Designing an antibody against a Halorientalis flagella cluster protein

The target is a flagella cluster protein from Halorientalis, possibly just one domain of it. The binder is an antibody Fv, with its heavy and light chains each numbered sequentially. All structures and binding outcomes here come from computation, not from measurement.

Target sequence: MEGYDELVSSLTPRQESDSVTIHQNTVGLACPACEEPFDNLIVCKDEYNSLELDFAMDLCTATHDGNPLLFTHKH

Starting design: VH: EVKLVESGGGLVKPGGSLKLSCAASGFKFFFHIMSWVRQTPEKRLEWVVSITYAGNSYYLDSVKGRFTVSRDNARNILYLQMTSLRSEDTAMYFCARSYANPREYSSFGDVWGAGTSVTVSS VL: DVLMTQTPLSLPVSLGDQASISCRSSQTPLNRRGNTYLDWFLQKPGQSPKLLIYKVSNRYSGVPDRFSGSGSGTDFTLKISRVEAEDLGVYYCFQKLRGSRTFGGGTKLEIK

The predicted pose of the binder on its target:
């Protein structure tokens, strides 16, 4: 994904673990897939990733260096 | 001071090519969806294309395959490569940025350039 | 594509009058996340368009409160409570719904 480093550096880190990093979009950046502002970026770090989501939400997806990127959108 | 300055317009024959540029300053260019919007001689406005910071592009159907948008985030420049130009592509071409706010999302167009004129004529 | 129909095409007014401009869409520009991206622009003579209203009813920064937007479904309205000379020009509505991004045909606000 073009611009990944600048994207991540522009977001607010909220959670870091061995398997995922979660960044909050506090600056109003548009989702690259749908052009709406996203709420969080989830960076999946493992070869296989498992996520539990607390609510129904929309997920837009991309990849960077083989890592899944999830852009979350609350309803 | 937020500023968008278009250039590269001109007179071209049908089937010809032009490359438009838009120089941006006074804001964080990377954060914005950038767009080309054109105004025909009849004063109709048409959204031509948008491009995200990641390079994802969304085109007006009538220009797909003929126009290519690109952006240089390091130099703050938006481009529009136009090929196979037709008489209906004659318009003033504007560069526009999206209005983005964490609490108030706008689809686009809070700042526009002055435009660059493209005339496609025999 | 979502078609946007503006009425009237021309709206002659006297200074100080109220003006009302209508925009009708061929389908409801409400996305599945509950957002209606319906904007209004003013293009003054010799200038590029300027944003007035976004998301139906929100005034853009610096826009006087005599401008108001409203509407729902397929029917949207821009009102100017007391027209001033600086308000003259062509007004365009605009919508974004998924991949469709379309302008209305414009309404010219002019002095009688």
């Amino acid at each position: 994904m073009e611009g990944y480093d600048e994207l991540v550096s522009s977001l607010t880190p909220r959670q870091e673990s061995d398997s995922v990093t979660i960044h909050q979009n506090t600056v109003g950046l548009a989702c690259p897939a749908c052009e709406e502002p996203f709420d969080n970026l989830i960076v999946c770090k493992d070869e296989y990733n498992s996520l539990e989501l607390d609510f129904a939400m929309d997920l837009c997806t991309a990849t960077h260096d083989g890592n899944p990127l999830l852009f979350t959108h609350k309803h | 001071e937020v500023k968008l300055v278009e250039s590269g317009g001109g007179l071209v024959k049908p089937g010809g090519s032009l490359k438009l540029s838009c120089a941006a300053s006074g804001f964080k260019f990377f954060f914005h969806i950038m767009s080309w919007v054109r105004q025909t001689p009849e004063k109709r406005l048409e959204w031509v294309v948008s491009i995200t910071y990641a390079g994802n592009s969304y085109y007006l159907d009538s220009v797909k395959g003929r126009f290519t948008v690109s952006r240089d985030n390091a130099r703050n420049i938006l481009y529009l490569q136009m090929t196979s130009l037709r008489s209906e592509d004659t318009a003033m071409y504007f560069c526009a940025r999206s209005y983005a706010n964490p609490r108030e999302y706008s689809s686009f167009g809070d700042v526009w350039g002055a435009g660059t004129s493209v005339t496609v004529s025999s | 594509d979502v078609l946007m129909t503006q009425t009237p095409l021309s709206l002659p007014v006297s200074l100080g009058d109220q003006a009302s401009i209508s925009c009708r869409s061929s389908q409801t520009p409400l996305n599945r996340r509950g957002n209606t991206y319906l904007d209004w622009f003013l293009q003054k003579p010799g200038q590029s368009p300027k944003l007035l209203i976004y998301k139906v009813s929100n005034r853009y920064s610096g826009v006087p409160d005599r401008f108001s937007g409203s509407g729902s479904g397929t029917d949207f309205t821009l009102k100017i409570s007391r027209v001033e000379a600086e308000d003259l020009g062509v007004y365009y509505c605009f919508q974004k719904l998924r991949g469709s991004r379309t302008f209305g045909g414009g309404t010219k606000l002019e002095i009688k």

The target's site combines a hydrophobic stretch, including helical Leu7 and loop residues Leu29, Ala30 and Pro32, with the acidic Glu35, Glu36 and Asp58. At the start, heavy CDR-H1 and CDR-H2 cover the hydrophobic stretch, while the light chain offers polar and basic side chains to the acids. Each mutant is built on and compared with the incumbent, the best design so far, initially the starting design.

1. Q: What does heavy Phe31Ser/Ala54Leu/Tyr105Ile do? A: It is predicted to impair binding. In the incumbent, heavy Phe31 rests on the target's Ser10 and Leu29, heavy Ala54 on Met1 and Pro32, and heavy Tyr105 along Glu35 to Pro37, hydrogen-bonding to the Glu35 backbone. The mutant cannot be placed reliably, so lost aromatic surface and crowding at heavy 54 are only possible causes.

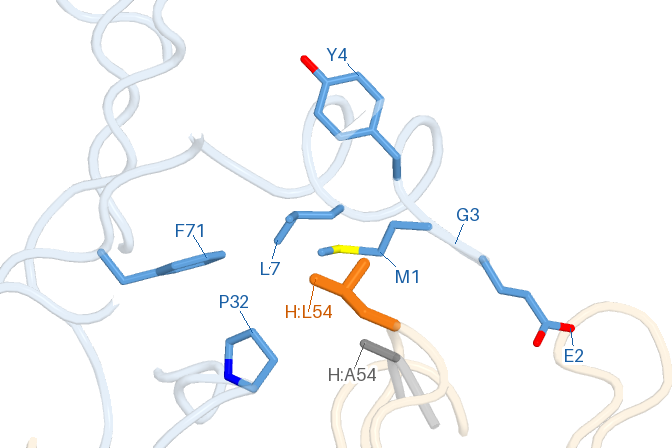
Heavy Ala54Leu near the target's Met1, Leu7 and Pro32, with the old side chain gray, the new one orange and target residues blue. The close-ups each come from a single predicted structure, whose polar contacts are dashed; only those that persist from model to model count as bonds in the text.

2. Q: How does heavy Ser50Trp/Pro102His fare? A: The result is a predicted loss. Heavy Ser50 in CDR-H2 hydrogen-bonds to the target's Glu35, while heavy Pro102 in CDR-H3 grazes Val27 and Gly28. The mutant's pose is uncertain, but tryptophan may not fit the serine's space, and removing proline may loosen the loop.

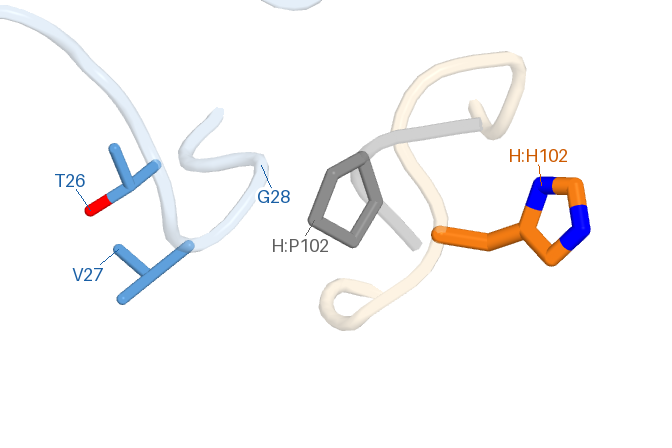
Heavy Pro102His beside the target's Thr26, Val27 and Gly28.

3. Q: What about heavy Ile33Leu with light Tyr37Arg? A: Predicted binding is severely impaired, with no dependable pose. Heavy Ile33 lies against the target's Ala30 and Glu35, and light Tyr37 both contacts and hydrogen-bonds to Glu36. Leucine preserves hydrophobicity and arginine complements an acid, so a mismatch of shape at either position seems plausible.

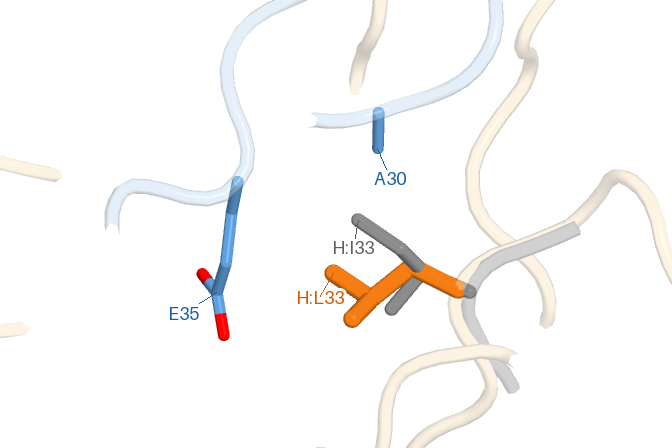
Heavy Ile33Leu beside the target's Ala30 and Glu35.

4. Q: What follows from heavy Phe31His with light Tyr37Asn? A: Predicted binding is about level, and the incumbent stays. Heavy His31 keeps a ring against the target's Leu29 and replaces packing on Ser10 with a hydrogen bond. The shorter light Asn37 hardly reaches Glu36. These changes may offset each other, or both may matter little.

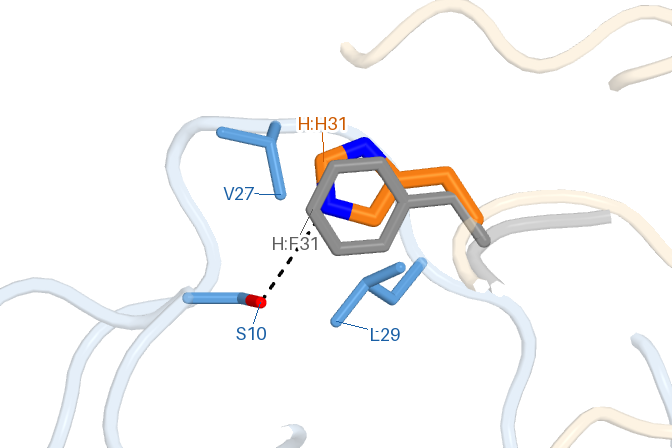
Heavy Phe31His with the target's Ser10, Val27 and Leu29.

5. Q: How does heavy Ala54His/Pro102Asn compare? A: It brings a large predicted loss. Heavy Ala54 nestles against the target's Met1 and Pro32, and heavy Pro102 skims Val27 and Gly28. With no trustworthy pose, the cause is unclear, though the edits again enlarge a small side chain and remove a loop's constraint, as in mutants 1 and 2 respectively.

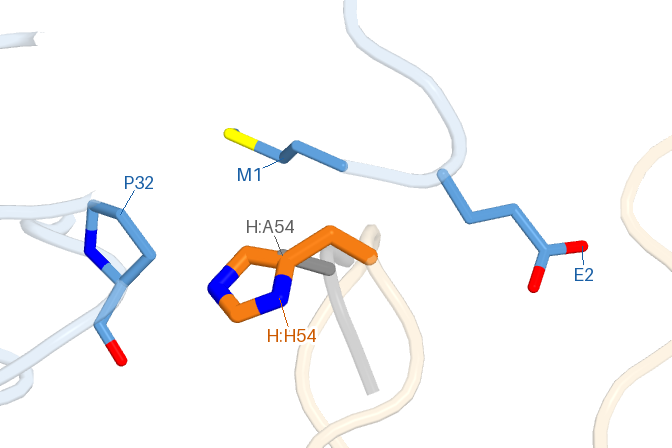
Heavy Ala54His near the target's Met1, Glu2 and Pro32.

6. Q: What happens with heavy Tyr58Val/Tyr105Phe and light Tyr37Leu? A: Predicted binding hardly changes, so nothing carries forward. Heavy Val58 loses the tyrosine's hydrogen bonds to the target's Pro32 and Ala33 backbone, heavy Phe105 retains only Pro37, and light Leu37 lets go of Glu36. Light Arg33 also loses its Glu36 salt bridge and His73 packing, while light Arg32 settles against Asp58. The contacts do not explain why so much is tolerated.

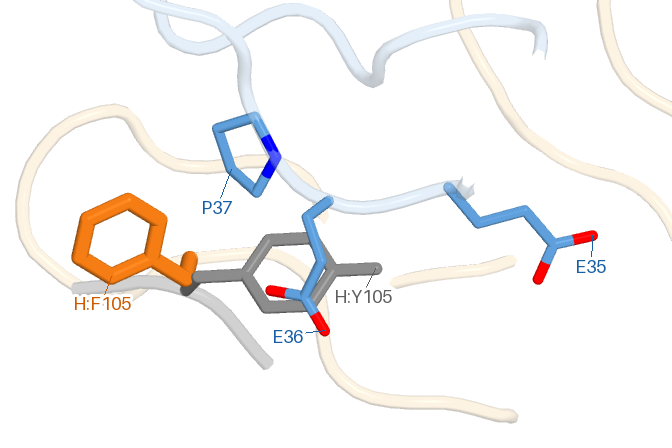
Heavy Tyr105Phe alongside the target's Glu35, Glu36 and Pro37.

7. Q: What is the effect of heavy Phe30Tyr/Thr52Glu? A: It is predicted to impair binding sharply, and the model cannot settle on a pose. Heavy Phe30 sits against the target's Gly3, Glu6 and Leu7, and heavy Thr52 against Pro32. An added hydroxyl could be awkward to bury, and glutamate could be repelled by the target's nearby Glu35.

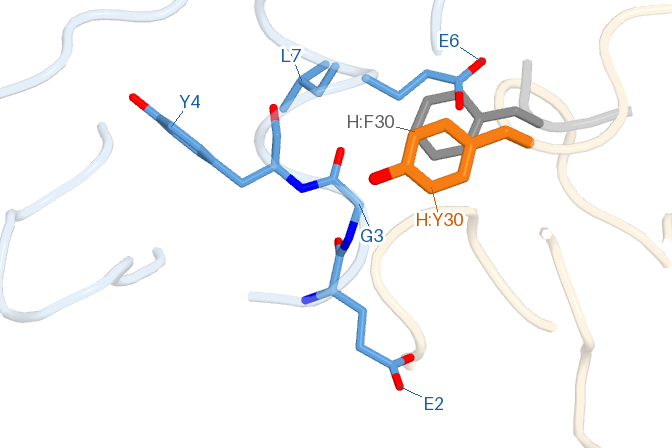
Heavy Phe30Tyr, overlaid on the earlier design's pose, near the target's Gly3, Glu6 and Leu7.

8. Q: Where does heavy Tyr58Asn with light Arg32Ser land? A: It is roughly a predicted tie, leaving the incumbent in place. Heavy Asn58 hydrogen-bonds to the target's Glu35 instead of the Pro32 and Ala33 backbone. Light Ser32 gives up the salt bridge to Asp58, which may be dispensable because light Arg33 also pairs with that acid.

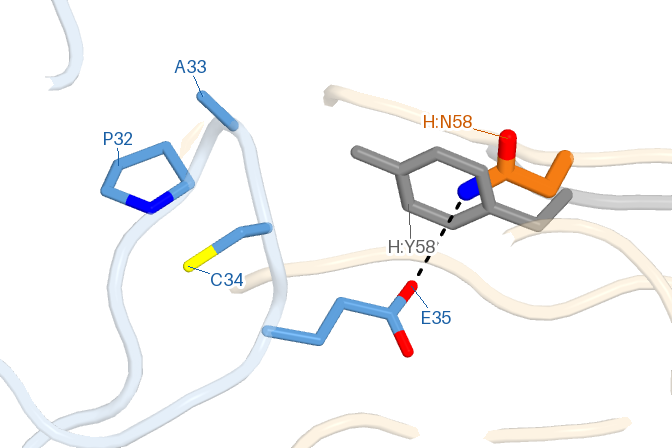
Heavy Tyr58Asn near the target's Pro32, Ala33 and Glu35.

9. Q: What does heavy Tyr53Phe/Asn101Lys do? A: It is predicted to improve binding and becomes the incumbent. Without its hydroxyl, heavy 53 leaves the target's Ala30 and its backbone hydrogen bond, keeps Leu7, and gains Met1 and Pro32, a good setting for a nonpolar ring. Heavy Lys101, like the asparagine, only brushes Gly28, though its charge may suit this acidic target. Elsewhere, heavy Phe31 gains Val27, heavy Arg103 forms a salt bridge with Asp39, and heavy Ser50 loses its bond to Glu35. Neither edit can be credited alone.

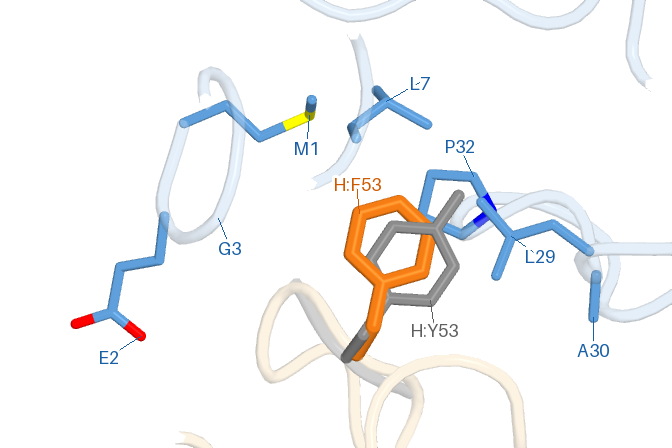
Heavy Tyr53Phe among the target's Met1, Leu7, Ala30 and Pro32.

10. Q: How does heavy Phe31Thr/Tyr105Phe fare? A: A predicted loss follows, without a reliable pose. Heavy Phe31 now spans the target's Ser10, Val27 and Leu29, whereas heavy Tyr105 rests only on Pro37. Since heavy Tyr105Phe is tolerated in mutant 6, threonine's inability to cover that patch is the likelier cause.

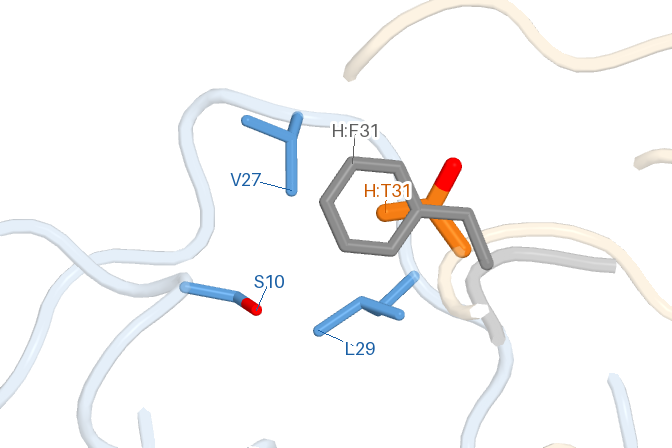
Heavy Phe31Thr by the target's Ser10, Val27 and Leu29.

11. Q: What comes of heavy Thr52Val/Phe53Tyr/Tyr105Lys? A: Binding is predicted to be impaired. Heavy Val52 keeps the target's Pro32 and adds Glu35, while heavy Lys105 drops Pro37 and finds no lasting partner. Heavy Tyr53 regains the Ala30 backbone bond but leaves Met1 and Pro32. Heavy Tyr58 loses its bond to Pro32, and heavy Arg103 its bridge to Asp39. This fits a preference for phenylalanine at heavy 53 without proving it.

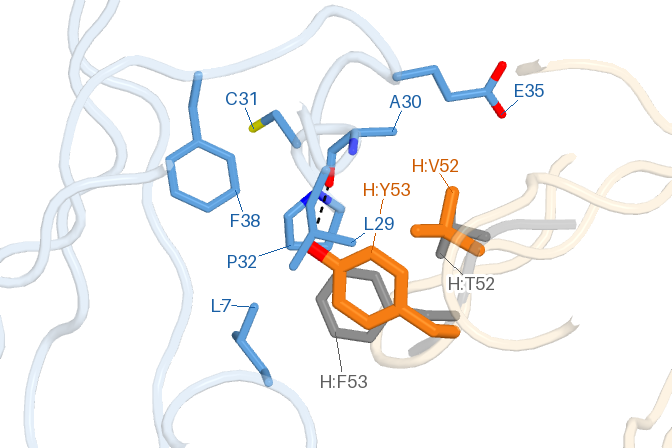
Heavy Phe53Tyr and Thr52Val near the target's Leu7, Ala30, Pro32 and Glu35.

12. Q: What about heavy Phe31Val/Ile33Tyr? A: The predicted loss is large, and the pose uncertain. Valine offers less surface to the target's Ser10, Val27 and Leu29, while tyrosine may overfill the space heavy Ile33 occupies against Ala30 and Glu35. Both replacements of this isoleucine accompany large losses, hinting at a strict shape requirement.

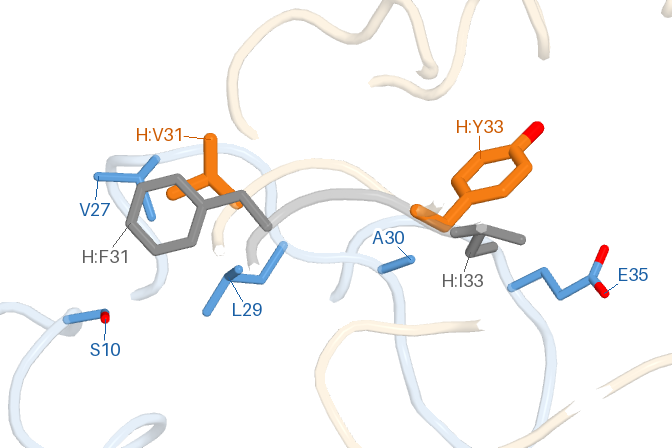
Heavy Phe31Val and Ile33Tyr with the target's Ser10, Leu29, Ala30 and Glu35.

13. Q: What happens with heavy Thr52Tyr/Glu104Arg and light Arg33Leu? A: They are predicted to impair binding greatly, leaving no credible pose. Light Arg33 forms salt bridges with the target's Glu36 and Asp58 and leans on His73, and leucine cannot supply that charge. Tyrosine may also crowd heavy 52 against Pro32. Heavy Glu104 has only a glancing contact with Pro37, so its role is unclear.

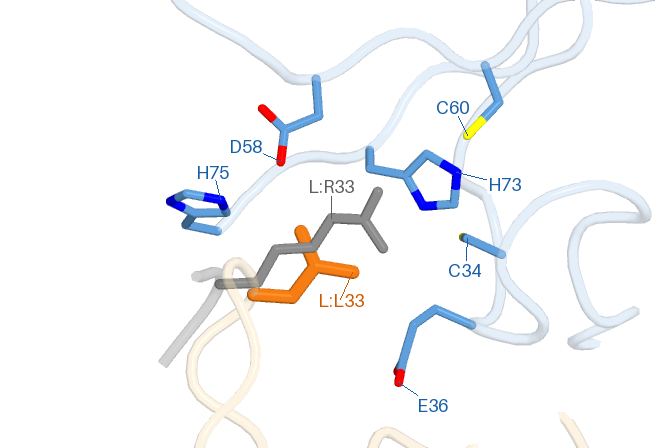
Light Arg33Leu near the target's Glu36, Asp58 and His73.

14. Q: How does heavy Gly55Ser/Ala100Ser compare? A: It yields a predicted gain and takes over as incumbent. Heavy Ser55 hydrogen-bonds to the target's Glu2, where glycine has no stable contact. Heavy Ser100 lightly touches Val27, Gly28, Ala30 and Pro37, where alanine only grazes Gly28. Small hydroxyl side chains plausibly extend the interface without crowding it, though their contributions cannot be separated.

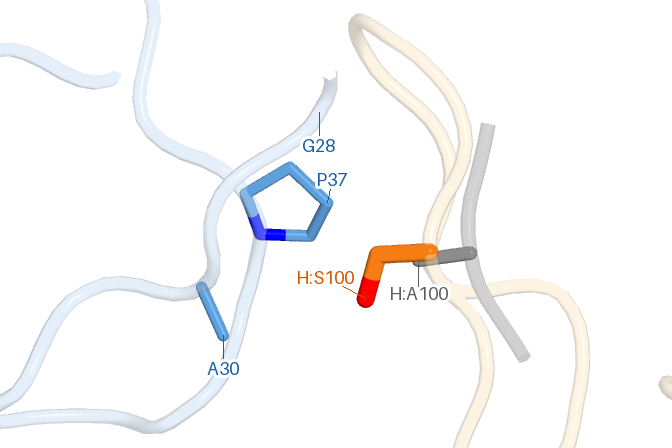
Heavy Ala100Ser beside the target's Gly28, Ala30 and Pro37.

15. Q: What does heavy Thr52Asn/Tyr99Phe/Tyr105Gly do? A: Binding is predicted to improve, making this the incumbent. Heavy Asn52 stays against the target's Pro32 and adds a hydrogen bond to its backbone. Heavy 99 makes no lasting contact before or after, and heavy Gly105 largely gives up Pro37. Heavy Asn56 trades packing on Pro32 for a backbone bond, and light Arg33 bonds to the Lys74 backbone, while heavy Phe30 leaves Leu29 and heavy Pro102 leaves Val27. The new backbone bonds may outweigh the lost packing, but no edit is isolated.

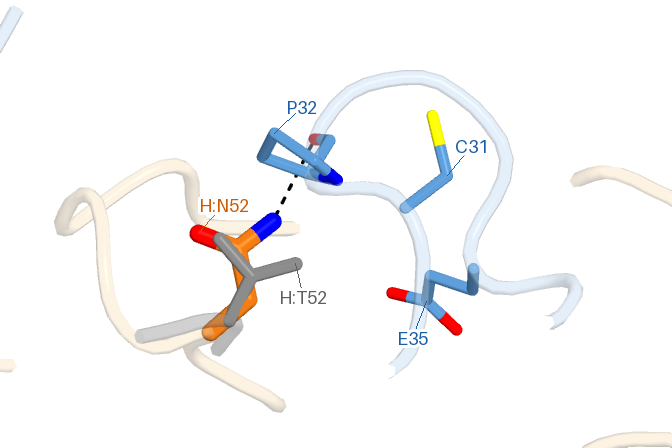
Heavy Thr52Asn near the target's Cys31, Pro32 and Glu35.

16. Q: What follows from heavy Phe31His with light Lys96Arg? A: The outcome is a predicted loss. Heavy His31 keeps the target's Ser10 and Leu29, adding Val27 and a hydrogen bond to Ser10. Neither residue at light 96 holds a stable contact here. Heavy Pro102 gains packing on Val27, and light Arg33 on Asp58, so the contacts do not account for the result.

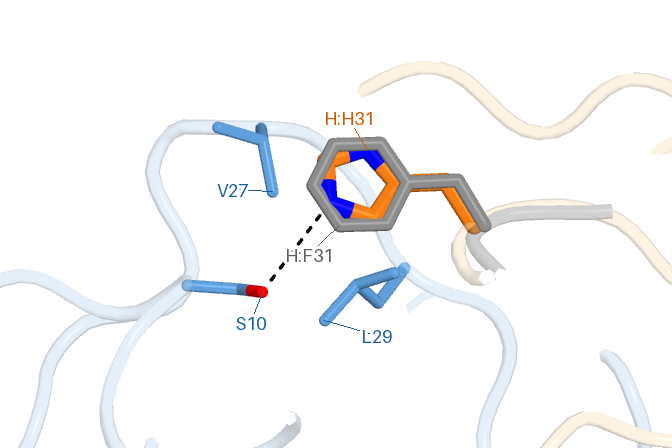
Heavy Phe31His against the target's Ser10, Val27 and Leu29.

17. Q: How does heavy Ser100Asn/Ser106Ala fare? A: It is predicted to impair binding. Heavy Ser100 now hydrogen-bonds to the target's Gly28 backbone, and asparagine preserves that bond. Heavy Ala106 still skims Glu35 and Pro37 but no longer Ala30 or Glu36, and heavy Asn52 gains a bond to Glu35. These small shifts offer no clear explanation.

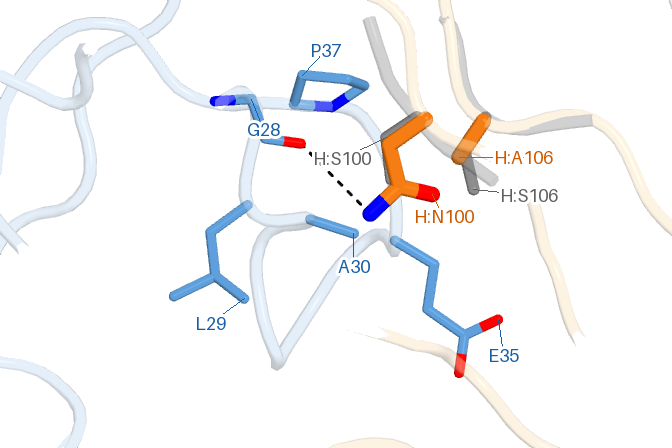
Heavy Ser100Asn and Ser106Ala near the target's Gly28, Ala30, Glu35 and Pro37.

18. Q: What is the effect of heavy Phe30Tyr/Asn52Lys? A: It produces a large predicted loss, and the mutant cannot be placed with confidence. Lysine may be too long to reproduce heavy Asn52's fit and backbone bond at the target's Pro32. Tyrosine may also disturb heavy 30's packing on Gly3, Glu6 and Leu7, but as in mutant 7 it arrives with a charged residue at heavy 52, so blame stays unresolved.

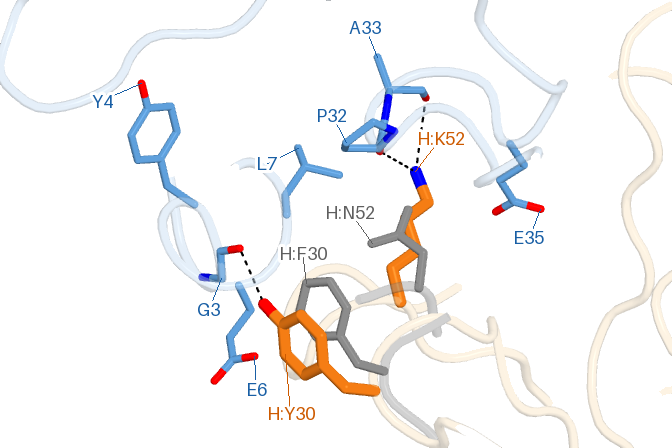
Heavy Phe30Tyr and Asn52Lys near the target's Gly3, Glu6, Leu7 and Pro32.

The overall best is mutant 15, which carries heavy Thr52Asn/Tyr53Phe/Gly55Ser/Tyr99Phe/Ala100Ser/Asn101Lys/Tyr105Gly and an unchanged light chain. It shows a large predicted gain over the start, with moderate confidence in the modelled interface.

Final design: VH: EVKLVESGGGLVKPGGSLKLSCAASGFKFFFHIMSWVRQTPEKRLEWVVSINFASNSYYLDSVKGRFTVSRDNARNILYLQMTSLRSEDTAMYFCARSFSKPREGSSFGDVWGAGTSVTVSS VL: DVLMTQTPLSLPVSLGDQASISCRSSQTPLNRRGNTYLDWFLQKPGQSPKLLIYKVSNRYSGVPDRFSGSGSGTDFTLKISRVEAEDLGVYYCFQKLRGSRTFGGGTKLEIK

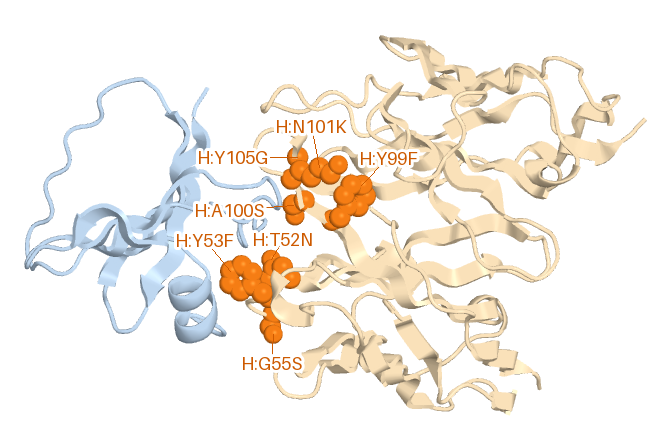
The whole final complex, with the target pale blue, the binder pale orange and side chains that differ from the start as orange spheres.

On the target's hydrophobic stretch, the predictions favor phenylalanines at heavy 30, 31 and 53, covering Leu7, Leu29 and Pro32, with isoleucine at heavy 33 against Ala30 and alanine at heavy 54 against Met1. Around them they favor compact hydrogen-bonding side chains: asparagines at heavy 52 and 56 for the Pro32 backbone, and serines at heavy 55 and 100 for Glu2 and the Gly28 backbone.

For the target's acids, the favored design keeps light Arg33 on Asp58, light Arg101 on Glu35, and light Asn31, Asn35 and Tyr37 around Glu36. Heavy 58 and 105 and light 32 appear more forgiving, as does light 37 with neutral replacements. Positive charge does not suit every spot, since heavy Arg103 ends up near the target's Lys74.

The predictions argue against small side chains at heavy 31, long or bulky ones at heavy 50, 52 and 54, and replacing heavy Ile33, heavy Pro102 or light Arg33. Because every mutant combines edits, each of these preferences is an inference.